# Nanobody substitutions against a Pyricularia cyanovirin-N domain-containing protein

Target sequence: MKLLHLTLTTAASLSATVQACAHFWGYITHSPIMGDTMDAGSEMVDDGRVVCSNSWSLRLEGDRFIYGCLPGYSLSVAKNGRDARYHAHGDDYTFGLGARSEKYCCIGACDDKGVKISCTDYSWDHWEFC

Starting nanobody, numbered sequentially along its chain: QVQLQESGGGLVQPGGSLRLSCAASGLTGPITLMSWYRQAPGKERELVATTSFVKGVSQYADSVKGRFTISRDNAKNTVSLQMNSLKPEDTAVYYCNLLLMSGGRFVDYWGQGTQVTVSS

Computed backbone of the complex, before any changes:
Amino acid sequence: MKLLHLTLTTAASLSATVQACAHFWGYITHSPIMGDTMDAGSEMVDDGRVVCSNSWSLRLEGDRFIYGCLPGYSLSVAKNGRDARYHAHGDDYTFGLGARSEKYCCIGACDDKGVKISCTDYSWDHWEFC
Amino acid sequence: QVQLQESGGGLVQPGGSLRLSCAASGLTGPITLMSWYRQAPGKERELVATTSFVKGVSQYADSVKGRFTISRDNAKNTVSLQMNSLKPEDTAVYYCNLLLMSGGRFVDYWGQGTQVTVSS
Repeated sequence: MKLLHLTLTTAASLSATVQACAHFWGYITHSPIMGDTMDAGSEMVDDGRVVCSNSWSLRLEGDRFIYGCLPGYSLSVAKNGRDARYHAHGDDYTFGLGARSEKYCCIGACDDKGVKISCTDYSWDHWEFC
Repeated sequence: QVQLQESGGGLVQPGGSLRLSCAASGLTGPITLMSWYRQAPGKERELVATTSFVKGVSQYADSVKGRFTISRDNAKNTVSLQMNSLKPEDTAVYYCNLLLMSGGRFVDYWGQGTQVTVSS
């Protein structure tokens, strides 16, 4: 169950914010040898516009990945994939994220010419405000 | 410009030992892993050992476990491979590999290789 916060303003002294459909997807791998990484191509698309992308910028600060975003936006994801924090047009949103699964990560080949390591994945394909 | 310099290869009798070393310079970001790979003539390159600069753990190919030891010196950006109880099957060119995190992506670099020959 997710809690959605939609802010509508109606007065001239207040900003009006109308959230259209937002789409946010991504994939984090936790490797016991390589640490936490996020695959390329993770984006926040808000009202049909890419407003944050890990191809513009991504840094790991403490327990959160911090995305590059357009002015007025911010986006971070917990490195364990449990939540996102999104700022748009003066409002803050928190989303629960992520299906957790296990896979093998590989160093070198994924056969006897390399090393398989058990890794944890966190993936999401999330729609809000629709 | 990132460069890797391997050293320590040579000719040794079966049962002997060698120590390989690889030093990284010109780094553009923090090291994630340093690894040793090997390639014998006519064979595919294979991982021998890897060590994490992030987590401080190491992994080995099954064929070398108990005989080879990888170690690192984080201050010098150097990795070493102690190879004991060498067998003719260990004959190969050994390559150092460096994995960096740069701009949210992994980037790797290769050394030129050092020959190890185990022969009676």

All structures and binding effects here are computed, and none has been measured.

## 1. T32R/G56D/V57F

Would T32R/G56D/V57F be predicted to bind more weakly than the starting nanobody, or more strongly?

Result: More strongly. In CDR1, R32 keeps the contact with target M34. In CDR2, F57 puts an aromatic ring against target I33, while D56, like the glycine, has no lasting partner.

The nanobody also shifts. In CDR3, L99 reaches target M34, and the G104 backbone hydrogen-bonds to target T37 and M38. Binder L33 leaves target I33, and framework E46 and L47 lose their links to target K113. No single substitution can be credited yet. This mutant becomes the template, the best design so far and the basis for further changes.

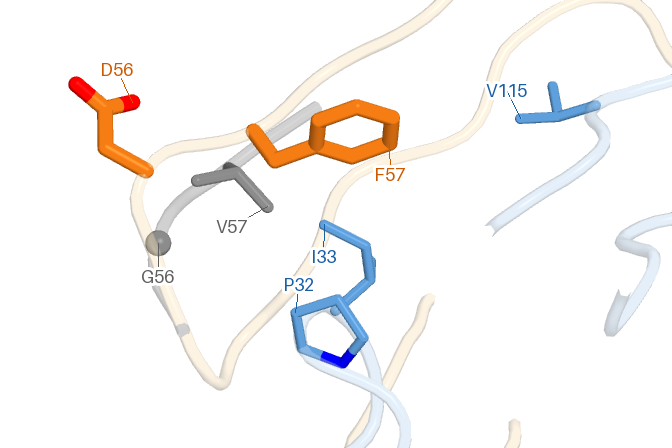
V57F and G56D with target P32, I33 and V115, showing old side chains in gray, new ones in orange and target residues in blue. The close-ups each come from a single predicted structure, whose polar contacts are dashed; the discussion ignores those that don't recur across predictions.

## 2. M101L

Does M101L make the nanobody a weaker binder in the model?

Result: No, a stronger one. This CDR3 side chain trades target T37 for L60, a strand residue. Leucine against leucine is a good nonpolar match, which probably explains the gain. M101L is carried forward.

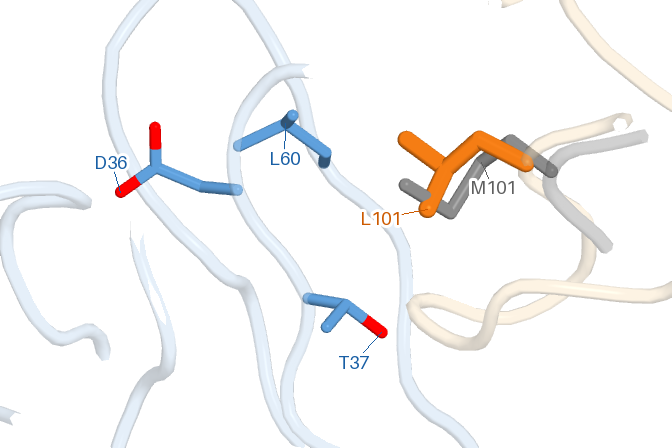
M101L with target D36, T37 and L60.

## 3. T50V/V54N/L99Y

Is T50V/V54N/L99Y expected to help, hurt or be neutral?

Result: It hurts. V50 still meets target I107, and Y99 still meets target M34. In CDR2, however, V54 lay against both target I33 and M34, whereas N54 only grazes I33. A polar amide plausibly suits this greasy patch less well.

Binder R32 also loses target M34, L101 loses target L60, and S52 loses its hydrogen bond. New links from binder L47 and R105 evidently do not compensate, so the template stays.

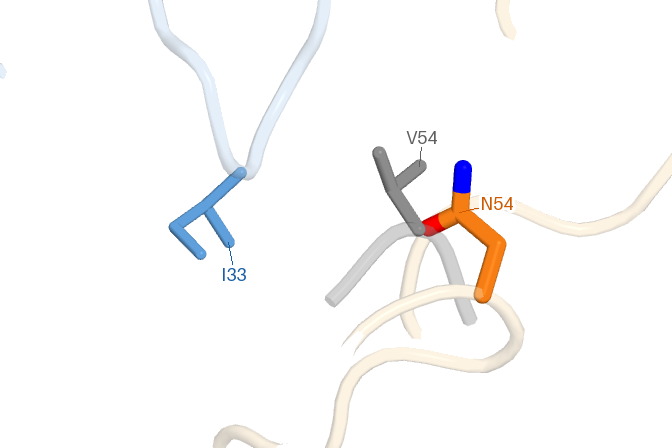
V54N with target I33, the old binder overlaid on the new pose.

## 4. F53W/K55V/S102V

Should F53W/K55V/S102V weaken or strengthen predicted binding?

Result: Strengthen it. In CDR2, V55 takes over the lysine's contact with target I33, placing a small, uncharged group beside a hydrophobic residue. Positions 53 and 102 have no persistent target partner before or after. K55V is a plausible contributor, but the contacts are unchanged and do not reveal the cause. All three substitutions join the template.

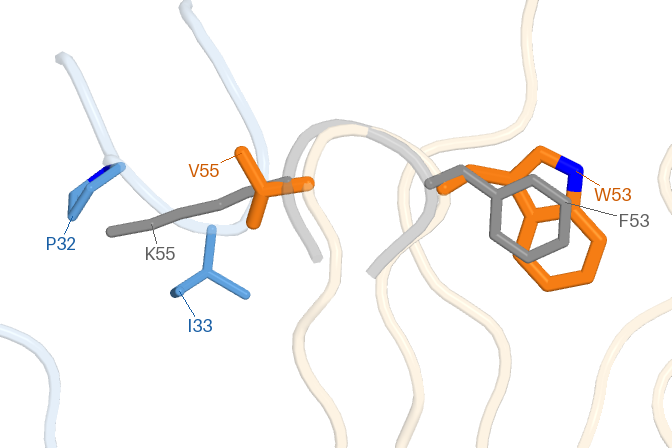
K55V and F53W with target P32 and I33.

## 5. F57L/L99F/G104I

Does F57L/L99F/G104I lower the predicted affinity?

Result: Yes, greatly. The mutant cannot be placed reliably on the target. In the template, F57 touches target I33, L99 touches target M34, and the G104 backbone bonds to target T37 and M38. A branched isoleucine may crowd that close backbone approach, though the other substitutions could share the blame.

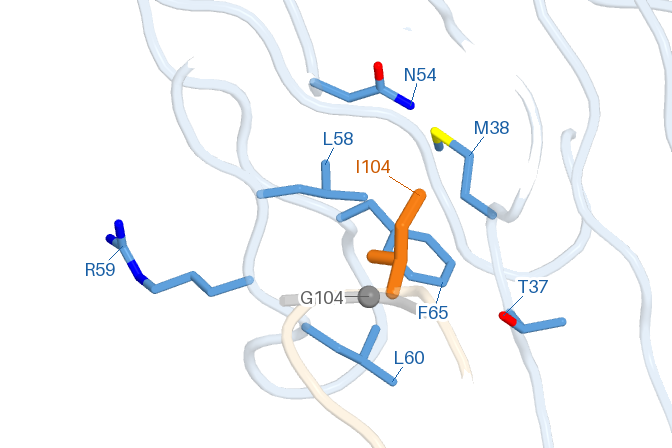
G104I overlaid on the earlier design's pose, with target T37, M38, N54, L58, R59, L60 and F65.

## 6. T50I/S52F/F57Y

How does T50I/S52F/F57Y rate in the model: helpful, harmful or neutral?

Result: Very harmful. I50 keeps the contact with target I107. F52 gives up the serine's hydrogen bond to the target I33 backbone and spreads across target I33, M34, I107, V115 and I117.

Its neighbors lose out: Y57 leaves target I33, binder L47 leaves I107, and binder V54 and L99 leave M34. The bulky ring may be wedging apart surfaces that already fit.

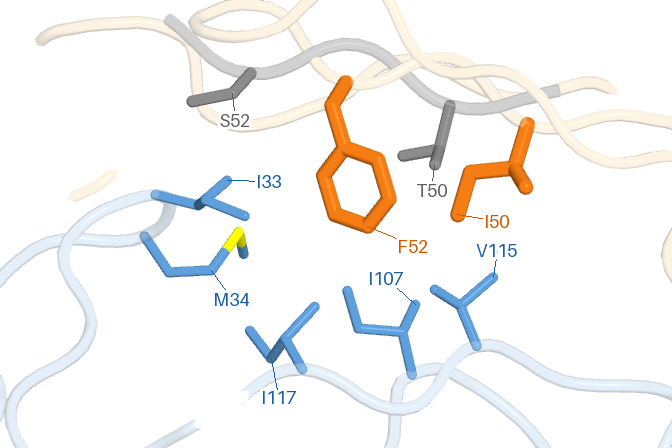
S52F and T50I with target I33, M34, I107, V115 and I117.

## 7. S52I/Q59I/G103W

Would S52I/Q59I/G103W be expected to bind more weakly than the template, or more strongly?

Result: Far more weakly. No dependable binding geometry emerges. Isoleucine lacks the hydroxyl with which S52 bonds to the target I33 backbone. Q59I changes the CDR2 residue beside target V115, and G103W adds a large ring where glycine only brushed target L58. Lost bonding or crowding could each be responsible.

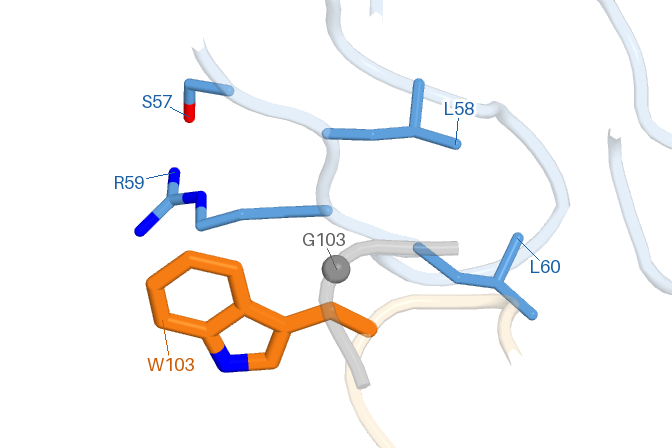
G103W with target S57, L58, R59 and L60.

## 8. G104R

Is G104R predicted to make the nanobody a weaker binder?

Result: Yes, much weaker. This substitution alone leaves the model without a convincing complex. G104 bonds to target T37 and M38 through its backbone, and that arrangement probably needs glycine's small size or flexibility. The same requirement could explain the mutant containing G104I.

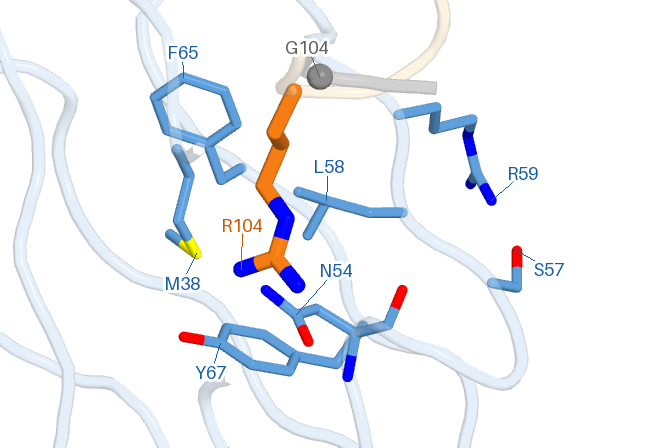
G104R overlaid on the earlier design's pose, with target M38, N54, S57, L58, R59, F65 and Y67.

## 9. S52V/V55L/F106Y

Does S52V/V55L/F106Y help predicted binding, hurt it or leave it alone?

Result: It hurts badly. The nanobody's position becomes uncertain. S52V removes the hydroxyl that bonds to target I33, and V55L enlarges another neighbor of I33. F106Y adds a hydroxyl to the CDR3 ring that rests against target M34, D36 and T37. Every mutant replacing S52 has fared poorly, although always with other substitutions present.

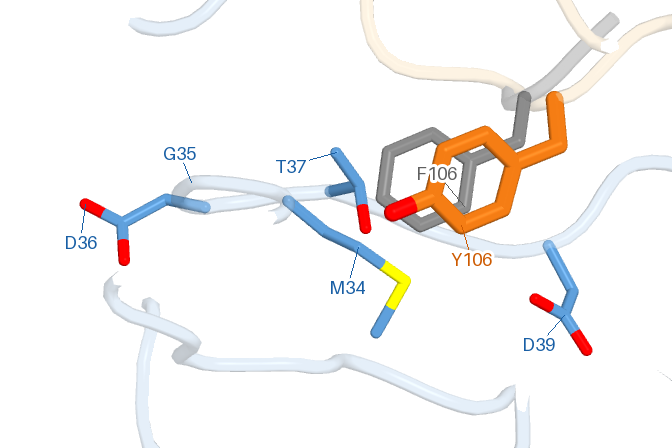
F106Y with target M34, G35, D36, T37 and D39.

## 10. V54A/F57L/F106W

Is modelled binding weaker or stronger with V54A/F57L/F106W?

Result: Much weaker. A54 no longer reaches target I33 or M34, while L57 still touches I33. W106 keeps the phenylalanine's contacts, extends to target T29, S31 and G35, and adds a hydrogen bond to the M34 backbone. Binder L47 also gains target V115. These additions may fail to offset the thinner hydrophobic cover in CDR2, or the larger ring may itself fit poorly.

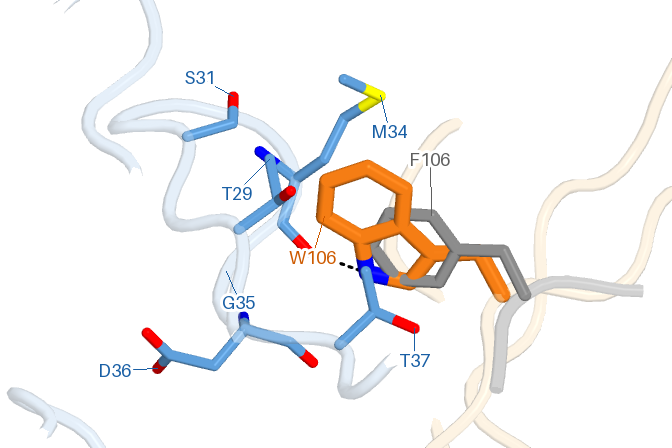
F106W with target T29, S31, M34, G35, D36 and T37.

## 11. F57L

Does F57L by itself weaken predicted binding?

Result: Yes. Leucine only skims target I33, where phenylalanine sat firmly. Binder L33 regains target I33, and E46 and L47 regain target K113, as in the starting design. The ring therefore seems to help hold the shifted pose. This loss is smaller than in either triple mutant containing F57L, suggesting that their other substitutions also did harm.

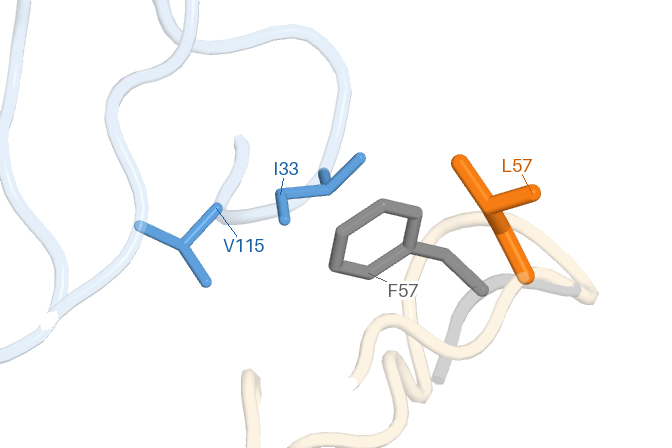
F57L with target I33 and V115.

## 12. T50S/R105K/F106W

What is the forecast for T50S/R105K/F106W: helpful, harmful or neutral?

Result: Very harmful. S50 lacks threonine's methyl group and loses target I107. In CDR3, R105 lay against target D39 and hydrogen-bonded to its backbone, whereas K105 only brushes target M38 and A40. Keeping the positive charge is apparently not enough to keep that contact. W106 gains target S31 but loses D36 and the hydrogen bond to T37, and binder L101 leaves target L60.

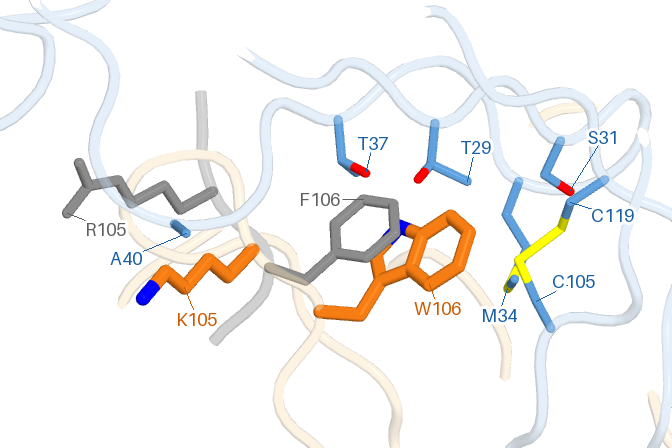
F106W and R105K with target T29, S31, M34, T37, A40, C105 and C119.

## 13. T50R/Q59R/R105K

Would T50R/Q59R/R105K bind more weakly or more strongly, according to the model?

Result: Far more weakly. No trustworthy placement is found. The arginines bring long, charged side chains to positions facing hydrophobic target I107 and V115, a likely mismatch. R105K again removes the arginine that engages target D39. Their separate effects cannot be untangled.

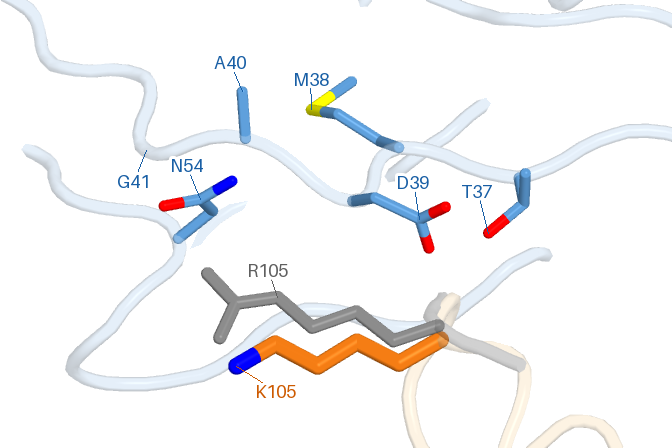
R105K overlaid on the earlier design's pose, with target T37, M38, D39, A40, G41 and N54.

## 14. R32T

Is the nanobody expected to bind more weakly with R32T?

Result: Yes. The restored threonine still touches target M34, but CDR3 loosens. L99 loses target M34, L101 loses target L60, and G104 loses its bond to target T37. Arginine thus appears to contribute indirectly, perhaps by supporting the position of CDR3.

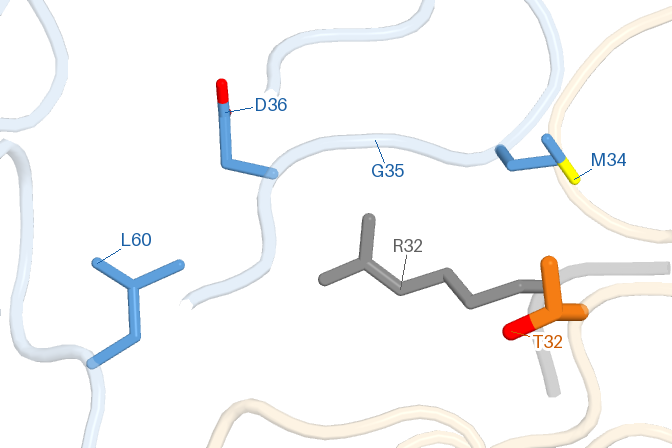
R32T with target M34, G35, D36 and L60.

## 15. L33F/L101M/G104S

Does the model count L33F/L101M/G104S as a help, a hindrance or neither?

Result: A severe hindrance. It yields no credible bound arrangement. L33F enlarges a CDR1 residue touching target M34 and I107, and L101M removes the leucine that reached target L60. G104S adds a side chain at the backbone contact with target T37 and M38. Even serine may be unsuitable there, but this mutant does not isolate it.

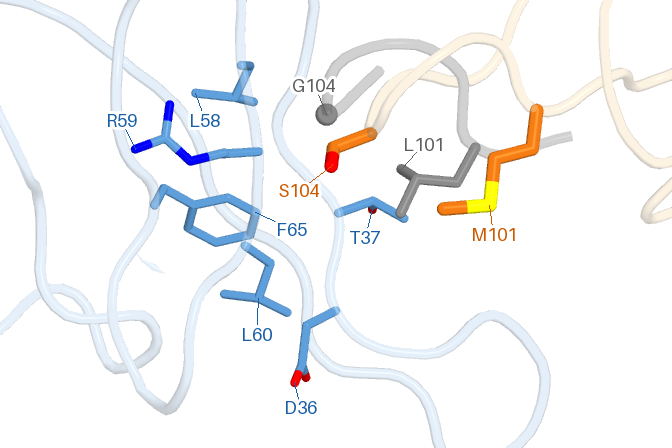
G104S and L101M with target D36, T37, L58, R59, L60 and F65.

## 16. Q59M

Should Q59M give weaker or stronger predicted binding than the template?

Result: Probably neither; they are roughly equal. Methionine touches target V115 just as glutamine does. The two are similar in length, and the contact may not depend on the amide. The template keeps Q59.

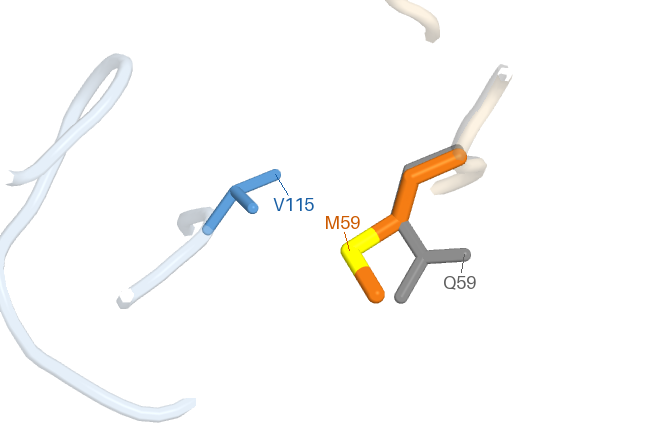
Q59M with target V115.

## What does this target want from a binder?

The best design is the fourth mutant, carrying T32R/F53W/K55V/G56D/V57F/M101L/S102V. It is predicted to bind far better than the starting nanobody, with a confidently modelled interface.

Final sequence: QVQLQESGGGLVQPGGSLRLSCAASGLTGPIRLMSWYRQAPGKERELVATTSWVVDFSQYADSVKGRFTISRDNAKNTVSLQMNSLKPEDTAVYYCNLLLLVGGRFVDYWGQGTQVTVSS

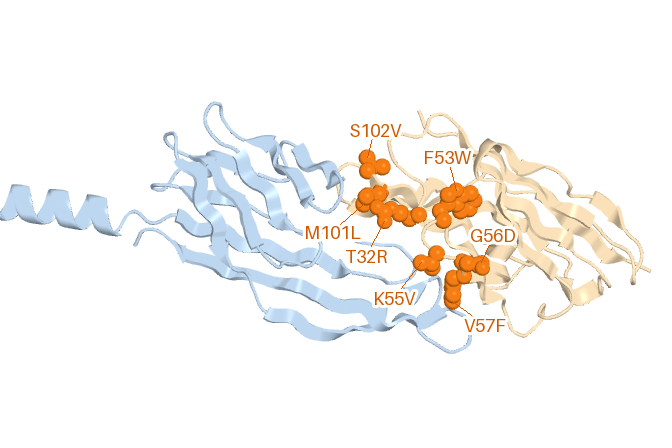
The final complex, with the target pale blue, the binder pale orange and side chains that differ from the start as orange spheres.

The predictions favor close hydrophobic cover of target I33 and M34, supplied by binder L33, V54, V55, F57 and L99, with a small hydrogen-bonding serine at 52. Binder L47 and T50 cover target I107, and Y37 bonds to the target G108 backbone. Position 59 accepts glutamine or methionine beside target V115.

In CDR3, they favor leucine at 101 for target L60, and G104, R105 and F106 along the target loop from M34 to D39. Arginine at 32 seems to support this arrangement. Single substitutions give the clearest evidence for R32, F57, L101 and G104.

The predictions argue against replacing G104 or swapping the ring at 57 for leucine. Less certainly, since these changes came in combinations, they disfavor nonpolar residues at 52, alanine or asparagine at 54, arginine at 50 and 59, lysine at 105 and larger rings at 106. A side chain that touches more of the target does not necessarily improve predicted binding.